The target is UPF0235 protein I41_22830 from Pirellulales.

Target sequence: MTPLESHPQGAVIRVKARPGARRNALAGHHDGALRVDVTAAPEKGKANDAIIVLLAKSFGIAKSSIELISSPANPQKRFLLAGVDLAAVEKRLSELL

Starting nanobody, numbered sequentially like the target: QVQLQESGGGLVQAGGSLRLSCAASGRTSSINLMAWFRQTPGKEREFVAAILWNLDILLYADSVKGRLTISRGNAKNTVSLQMNVLKPDDTAVYYCAASRLEPVKNIDYWGQGTQVTVSS

Modelled complex:
Amino acid sequence: MTPLESHPQGAVIRVKARPGARRNALAGHHDGALRVDVTAAPEKGKANDAIIVLLAKSFGIAKSSIELISSPANPQKRFLLAGVDLAAVEKRLSELL
Amino acid sequence: QVQLQESGGGLVQAGGSLRLSCAASGRTSSINLMAWFRQTPGKEREFVAAILWNLDILLYADSVKGRLTISRGNAKNTVSLQMNVLKPDDTAVYYCAASRLEPVKNIDYWGQGTQVTVSS
């Protein structure tokens, strides 16, 4: 099961985050979600912002192209990667896992 | 072109810790990824962890549950692997790896390996 799914505006990636970690990292995937460690605290959207920065770096796209589309408090986070080709993002993700 | 030198392997009791180090020399400006793999006899080399050097992104295999931690070393072009709460199943030859490319499956350079043995 891939963390990625098609969207009319690009692609959606499902993320399970561990905020307050000692380091930012991509830690594989489980149950169709990308596992992500971020050092940022969980409150006030700080962890979500850190995930966006890490995703932008990982996929080589602008932060402004990435939008949290699930509830900010939802631990099963869904981020829209706007304007991307799904096949290209799938290939890039496979390089990082 | 690039040489990798591992150090820090050895024998340790279960529950113990080791810190592995790897230094790159030669044409190191071309390196975009440094990584650790491990191998037990009769099995394929298994990815453990990597740093995408220029992006400073850490990558871990699914099986690494926070006990093995990659970091940049104190010296230039050095990477470390901190290994905590070691188990007999962690017994393997640990290889430093480097690549000019970012995919962890496209390794250009390998170290000679360092043995880690975890006794019960």

All structures and binding outcomes here come from computational prediction, not from measurement.

Q: Trial 1 makes L55Y + L58V in the starting design, the initial reference. Binder Leu55 forms a backbone hydrogen bond to target Lys57, while Leu58 lies against target Arg23 and Ala25 and pairs backbones with Leu26. What happens?

A: The modelled interaction gets much weaker, and no reliable binding arrangement emerges. Either change could be responsible.

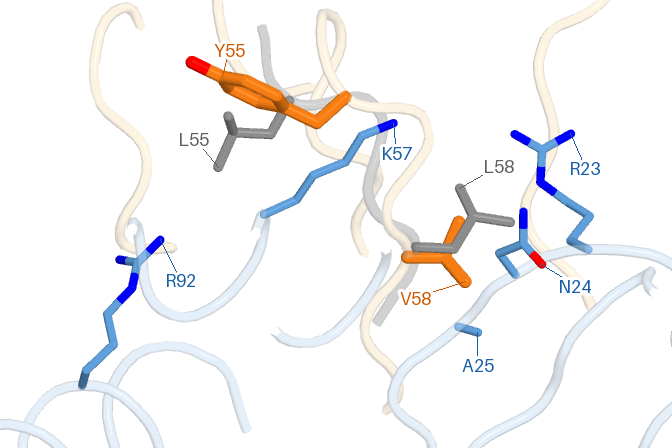
L55Y + L58V near target Arg23, Ala25 and Lys57, with old side chains gray, new ones orange and target residues blue. These views use one predicted model apiece and draw its polar contacts as dashes; only those that persist from model to model count as bonds in the text.

Q: Binder Val104, in CDR3, only grazes target Glu95 and Leu97. How does V104K fare in trial 2?

A: It is a large predicted loss. The model cannot place the binder with confidence; perhaps a long, charged side chain fits poorly at this helix end.

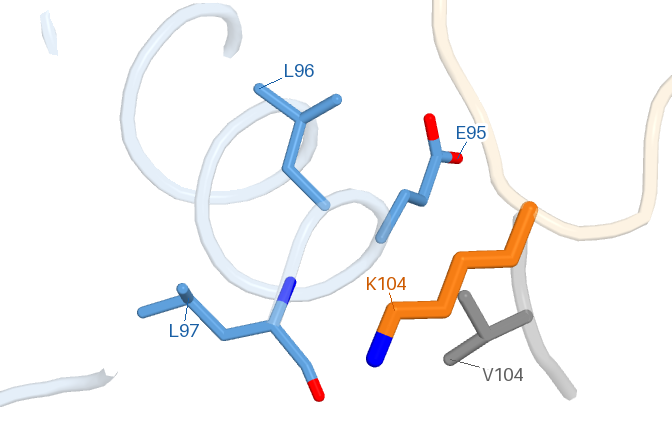
V104K beside target Glu95, Leu96 and Leu97.

Q: Binder Pro103 rests against target Glu95. What does P103H do in trial 3?

A: It is predicted to be advantageous and becomes the reference. His103 keeps that contact. Binder Leu52 now meets target Leu96, and new hydrogen bonds reach target Asn24 and Arg92, though the one to Lys57 disappears. Removing the rigid proline may let the loop settle better.

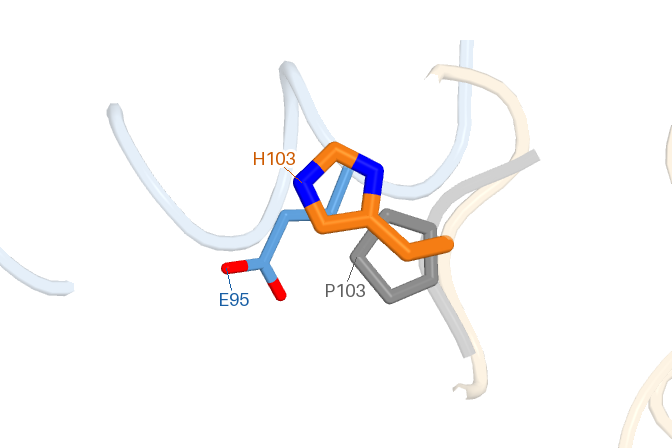
P103H beside target Glu95.

Q: Binder Val104 now pairs backbones with target Glu95 and contacts Leu96. What follows from V104T in trial 4?

A: The modelled interaction gets much stronger, and this design becomes the reference. Thr104 keeps the pairing and adds a hydrogen bond to Glu95's backbone. Threonine is shaped like valine, but its hydroxyl probably satisfies a carbonyl exposed at the helix end.

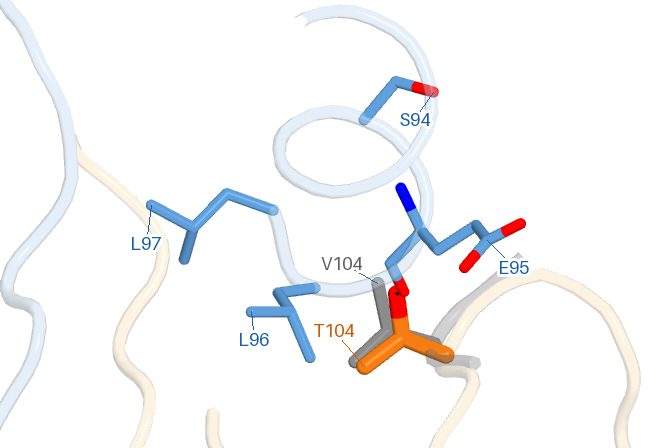
V104T with target Ser94 through Leu97.

Q: Binder Arg100, in CDR3, has no lasting contact with the target. Does R100K matter in trial 5?

A: It is predicted to be tolerated, without displacing the reference. Lys100 makes no lasting contact either, which likely explains the indifference.

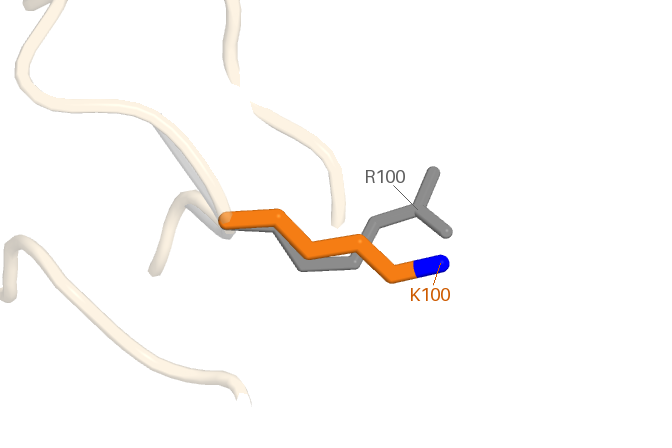
R100K, with no target residue near enough to draw.

Q: Binder Leu59, in CDR2, nestles against target Leu26 and Leu96. How does L59V compare in trial 6?

A: It is inferior by the score and is dropped. Val59 touches target Leu97 instead, and binder Asp62 trades its salt bridge with target Arg35 for contacts with His29. Valine seems too short to span the two leucines.

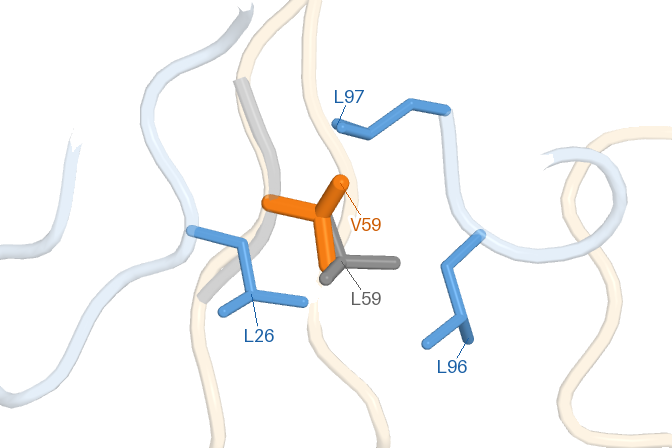
L59V with target Leu26, Leu96 and Leu97.

Q: Trial 7 makes W53L + I57V in CDR2. Binder Trp53 has no consistent target contact, and Ile57 sits against target Leu54 and Lys57. What results?

A: The pair is a predicted gain and becomes the reference. Leu53 stays uninvolved, and Val57 keeps both contacts. Binder Leu55 regains its bond to target Lys57 and Thr104 gains one to Leu96's backbone, while the pairing with target Asn24 goes. The loop may sit better, but neither change can be credited alone.

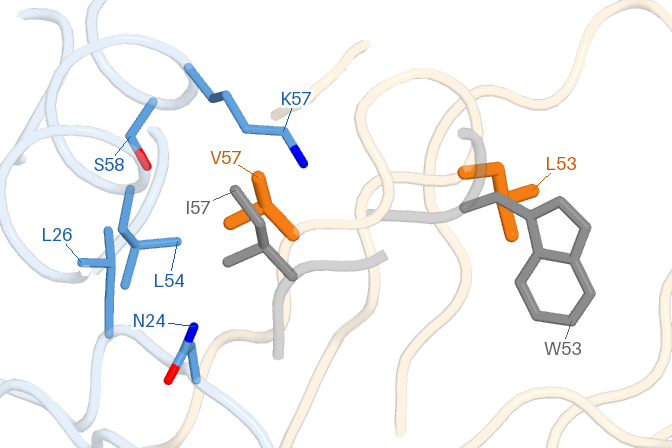
W53L + I57V near target Leu54, Lys57 and Ser58.

Q: Binder His103 touches and hydrogen-bonds to target Glu95, and Lys105 bonds to the backbones of target Ser94 and Leu97. What about H103R + K105L in trial 8?

A: This design is expected to be a much weaker binder and is set aside. Arg103 forms a salt bridge with Glu95, but Leu105 merely brushes Ser94, and Thr104 loses its bond to Leu96. The missing hydrogen bonds may outweigh the bridge, though the changes are not separated.

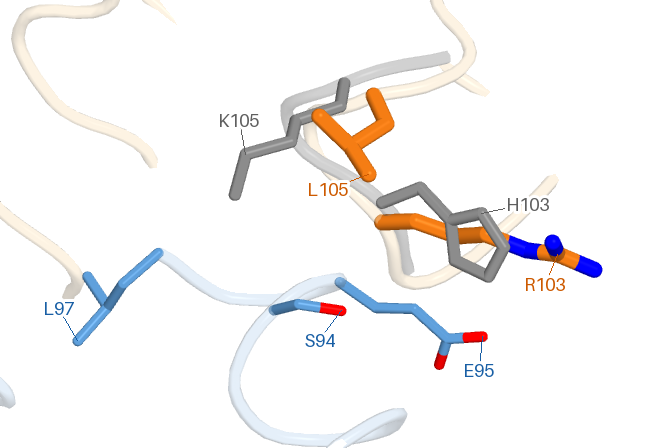
H103R + K105L with target Ser94, Glu95 and Leu97.

Q: Binder Thr104 hydrogen-bonds to the backbones of target Glu95 and Leu96. What does T104K bring in trial 9?

A: It brings a large predicted loss. Lys104 lies against Leu96 and Leu97 and bonds to the latter's backbone, but the Glu95 bonds vanish, as does binder Leu52's contact with Leu96. Lysine's length probably displaces the loop.

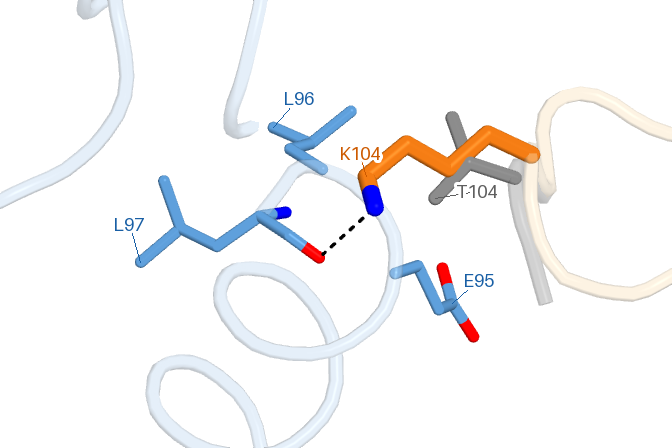
T104K with target Glu95, Leu96 and Leu97.

Q: Binder Val57 leans on target Leu54 and Lys57. How does V57N do in trial 10?

A: It is predicted to be very damaging, leaving no dependable model of the complex. A polar amide likely suits this greasy patch of helix poorly.

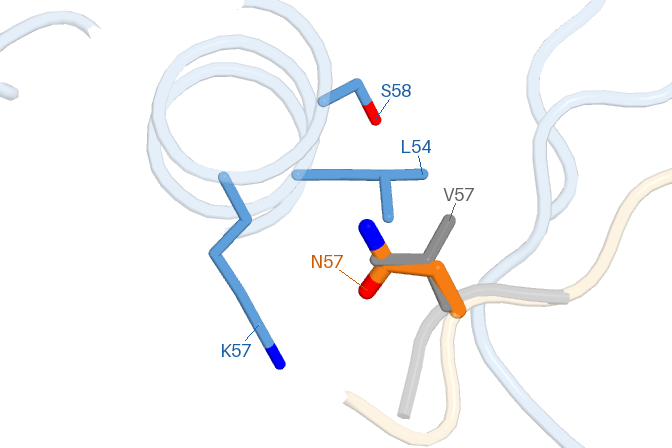
V57N, overlaid on the earlier design's pose, near target Leu54, Lys57 and Ser58.

Q: Trial 11 makes V57A + L58F. Binder Val57 contacts target Leu54 and Lys57; Leu58 covers target Arg23 and Ala25 and pairs with Leu26. What is the effect?

A: The modelled interaction gets much weaker. Ala57 hardly reaches target Asn24 and Leu54. Phe58 keeps leucine's contacts and adds backbone pairing with Asn24, while binder Asp56 loses its salt bridge to Arg23. Reduced packing at binder position 57 is a plausible but unisolated cause.

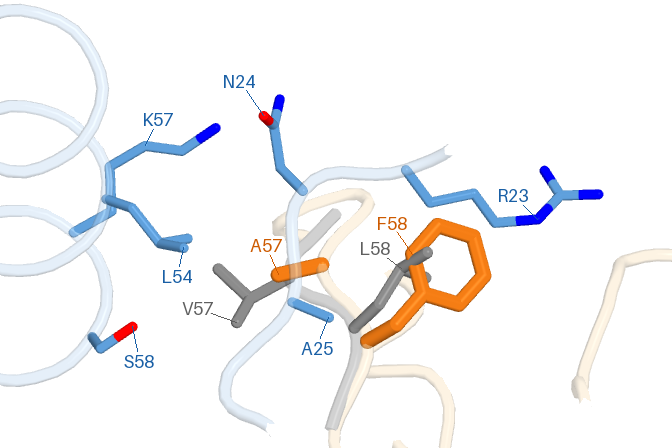
V57A + L58F near target Arg23, Ala25, Leu54 and Lys57.

Q: Trial 12 makes T104D, replacing the binder threonine bonded to the backbones of target Glu95 and Leu96. How does it fare?

A: It is far inferior by the score, and the binder's placement becomes uncertain. Aspartate cannot ordinarily donate a side-chain hydrogen bond to a carbonyl, and Glu95 may repel it.

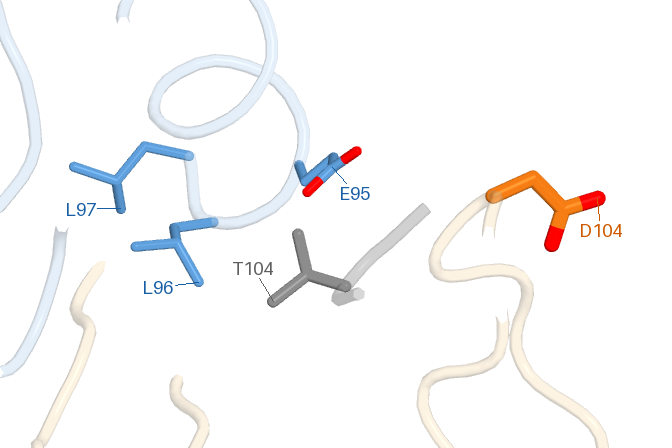
T104D, overlaid on the earlier design's pose, beside target Glu95, Leu96 and Leu97.

Q: Binder Asp56, in CDR2, forms a salt bridge with target Arg23. What does D56L do in trial 13?

A: A much weaker binder is expected. Leu56 finds no stable partner, and binder Asp62 leaves target His30. Swapping a complementary charge for an unpartnered hydrophobic group probably explains the cost.

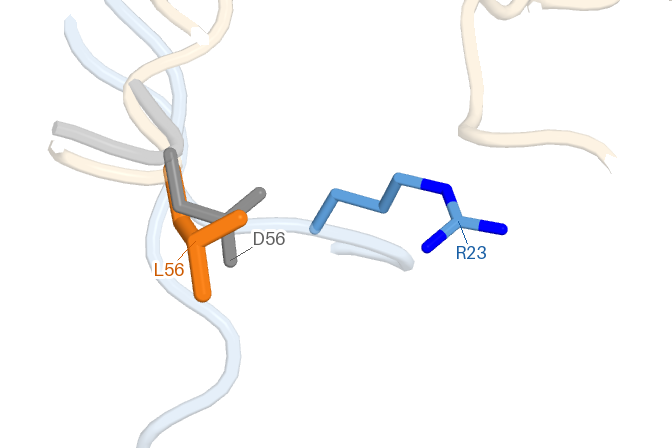
D56L near target Arg23.

Q: Binder Leu58 rests on target Arg23 and Ala25 and pairs with Leu26. How does L58Y compare in trial 14?

A: The predicted interaction is about unchanged, so the reference stays. Tyr58 keeps those contacts and adds hydrogen bonds to Arg23 and Asn24's backbone. Binder Asp56 and Asp62 lose their salt bridges, with Asp62 shifting from target His30 to His29, so gains and losses may cancel.

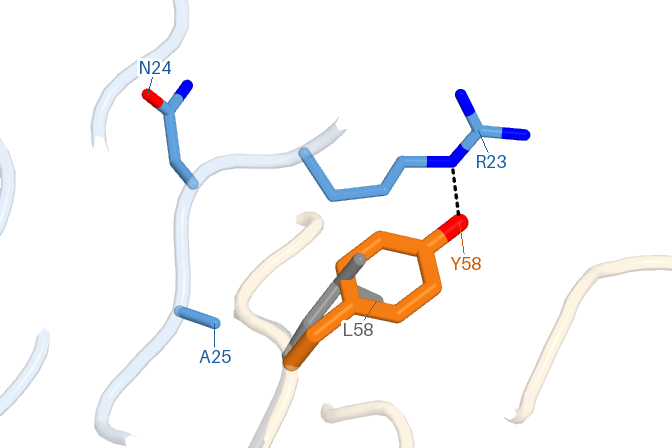
L58Y with target Arg23, Asn24 and Ala25.

Q: Binder His103 lies against target Glu95 and hydrogen-bonds to it. What follows from H103D in trial 15?

A: It is predicted to be tolerated but is not adopted. Asp103 still touches Glu95, now placing two negative charges close together. The contacts do not explain why this costs so little.

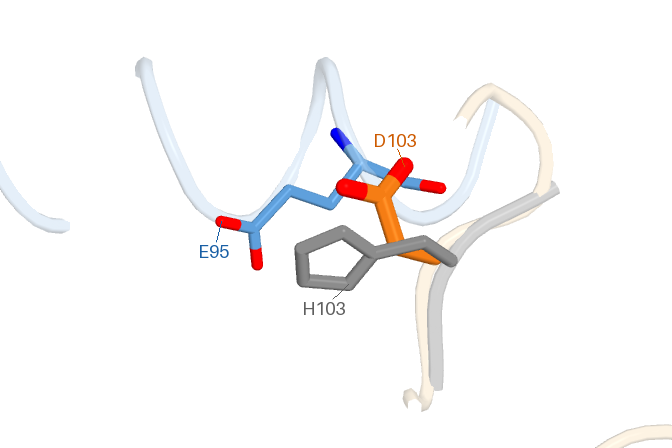
H103D beside target Glu95.

Q: Binder Leu55 makes a backbone hydrogen bond to target Lys57. What happens with L55F in trial 16?

A: The modelled interaction gets weaker. Phe55 presses against Lys57 without that bond, and the binder's Asp56 and Asp62 lose their links to target Arg23 and His30. The bulky ring may shift CDR2.

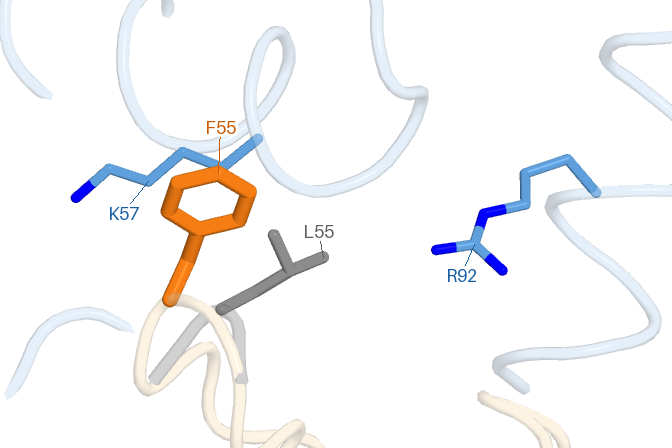
L55F with target Lys57 and Arg92.

Q: Binder Leu52, in CDR2, sits against target Leu96. How does L52R fare in trial 17?

A: It is predicted to be severely damaging, and no trustworthy complex forms in the model. Arginine probably forces a charge into a hydrophobic contact, close to the target's positive Arg92.

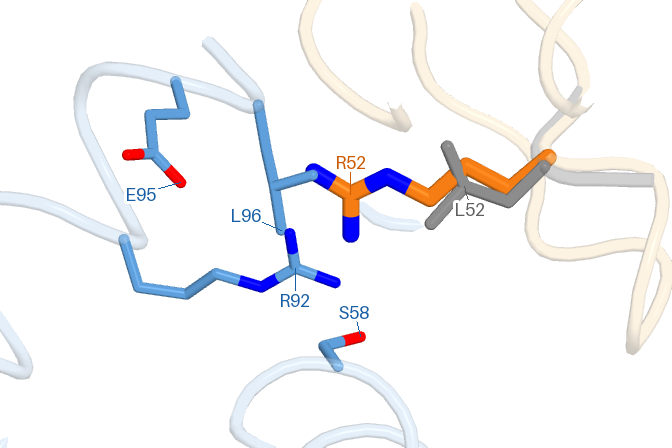
L52R, overlaid on the earlier design's pose, near target Arg92, Glu95 and Leu96.

Q: Trial 18 makes L58R, at the binder leucine that covers target Arg23 and Ala25 and pairs with Leu26. What is the result?

A: It is a predicted loss. Arg58 keeps those contacts but brings positive charge beside Arg23, which loses its salt bridge with binder Asp56. Repulsion is the likely reason.

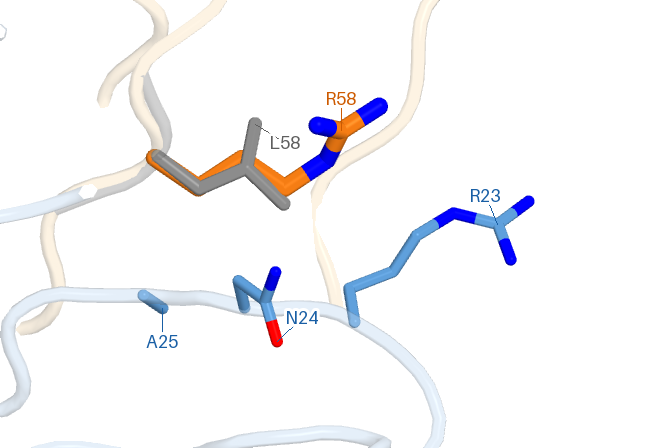
L58R with target Arg23, Asn24 and Ala25.

The best design comes from trial 7 and carries W53L + I57V + P103H + V104T. It is confidently modelled and expected to be a much stronger binder than the starting nanobody.

Final sequence: QVQLQESGGGLVQAGGSLRLSCAASGRTSSINLMAWFRQTPGKEREFVAAILLNLDVLLYADSVKGRLTISRGNAKNTVSLQMNVLKPDDTAVYYCAASRLEHTKNIDYWGQGTQVTVSS

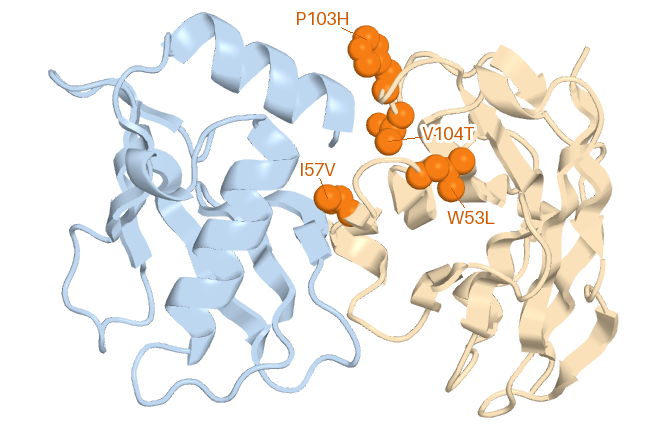
The final complex, with the target pale blue, the binder pale orange and the changed side chains as orange spheres.

The predictions favor a binder that holds two parts of this target. Along the target's strand, binder Leu58 and framework Tyr60 pair backbones with Leu26 and Gly28, flanked by salt bridges from binder Asp56 to target Arg23 and from Asp62 to Arg35. Nearby, the binder does best with aliphatic side chains: Leu52 and Leu59 against target Leu96, Val57 against target Leu54, and leucine over phenylalanine at position 55. Binder position 58 also accepts tyrosine.

At the end of the target's last helix, the predictions favor hydrogen bonds to the backbone, from the small, uncharged binder Thr104 and from Lys105, with binder Glu102 bridging to target Arg92. Binder position 103 accepts histidine or aspartate, both apparently preferable to proline. In the binder, the models argue against charge at 104, arginine at 52 or 58, asparagine at 57, leucine at 56 and a shorter side chain at 59.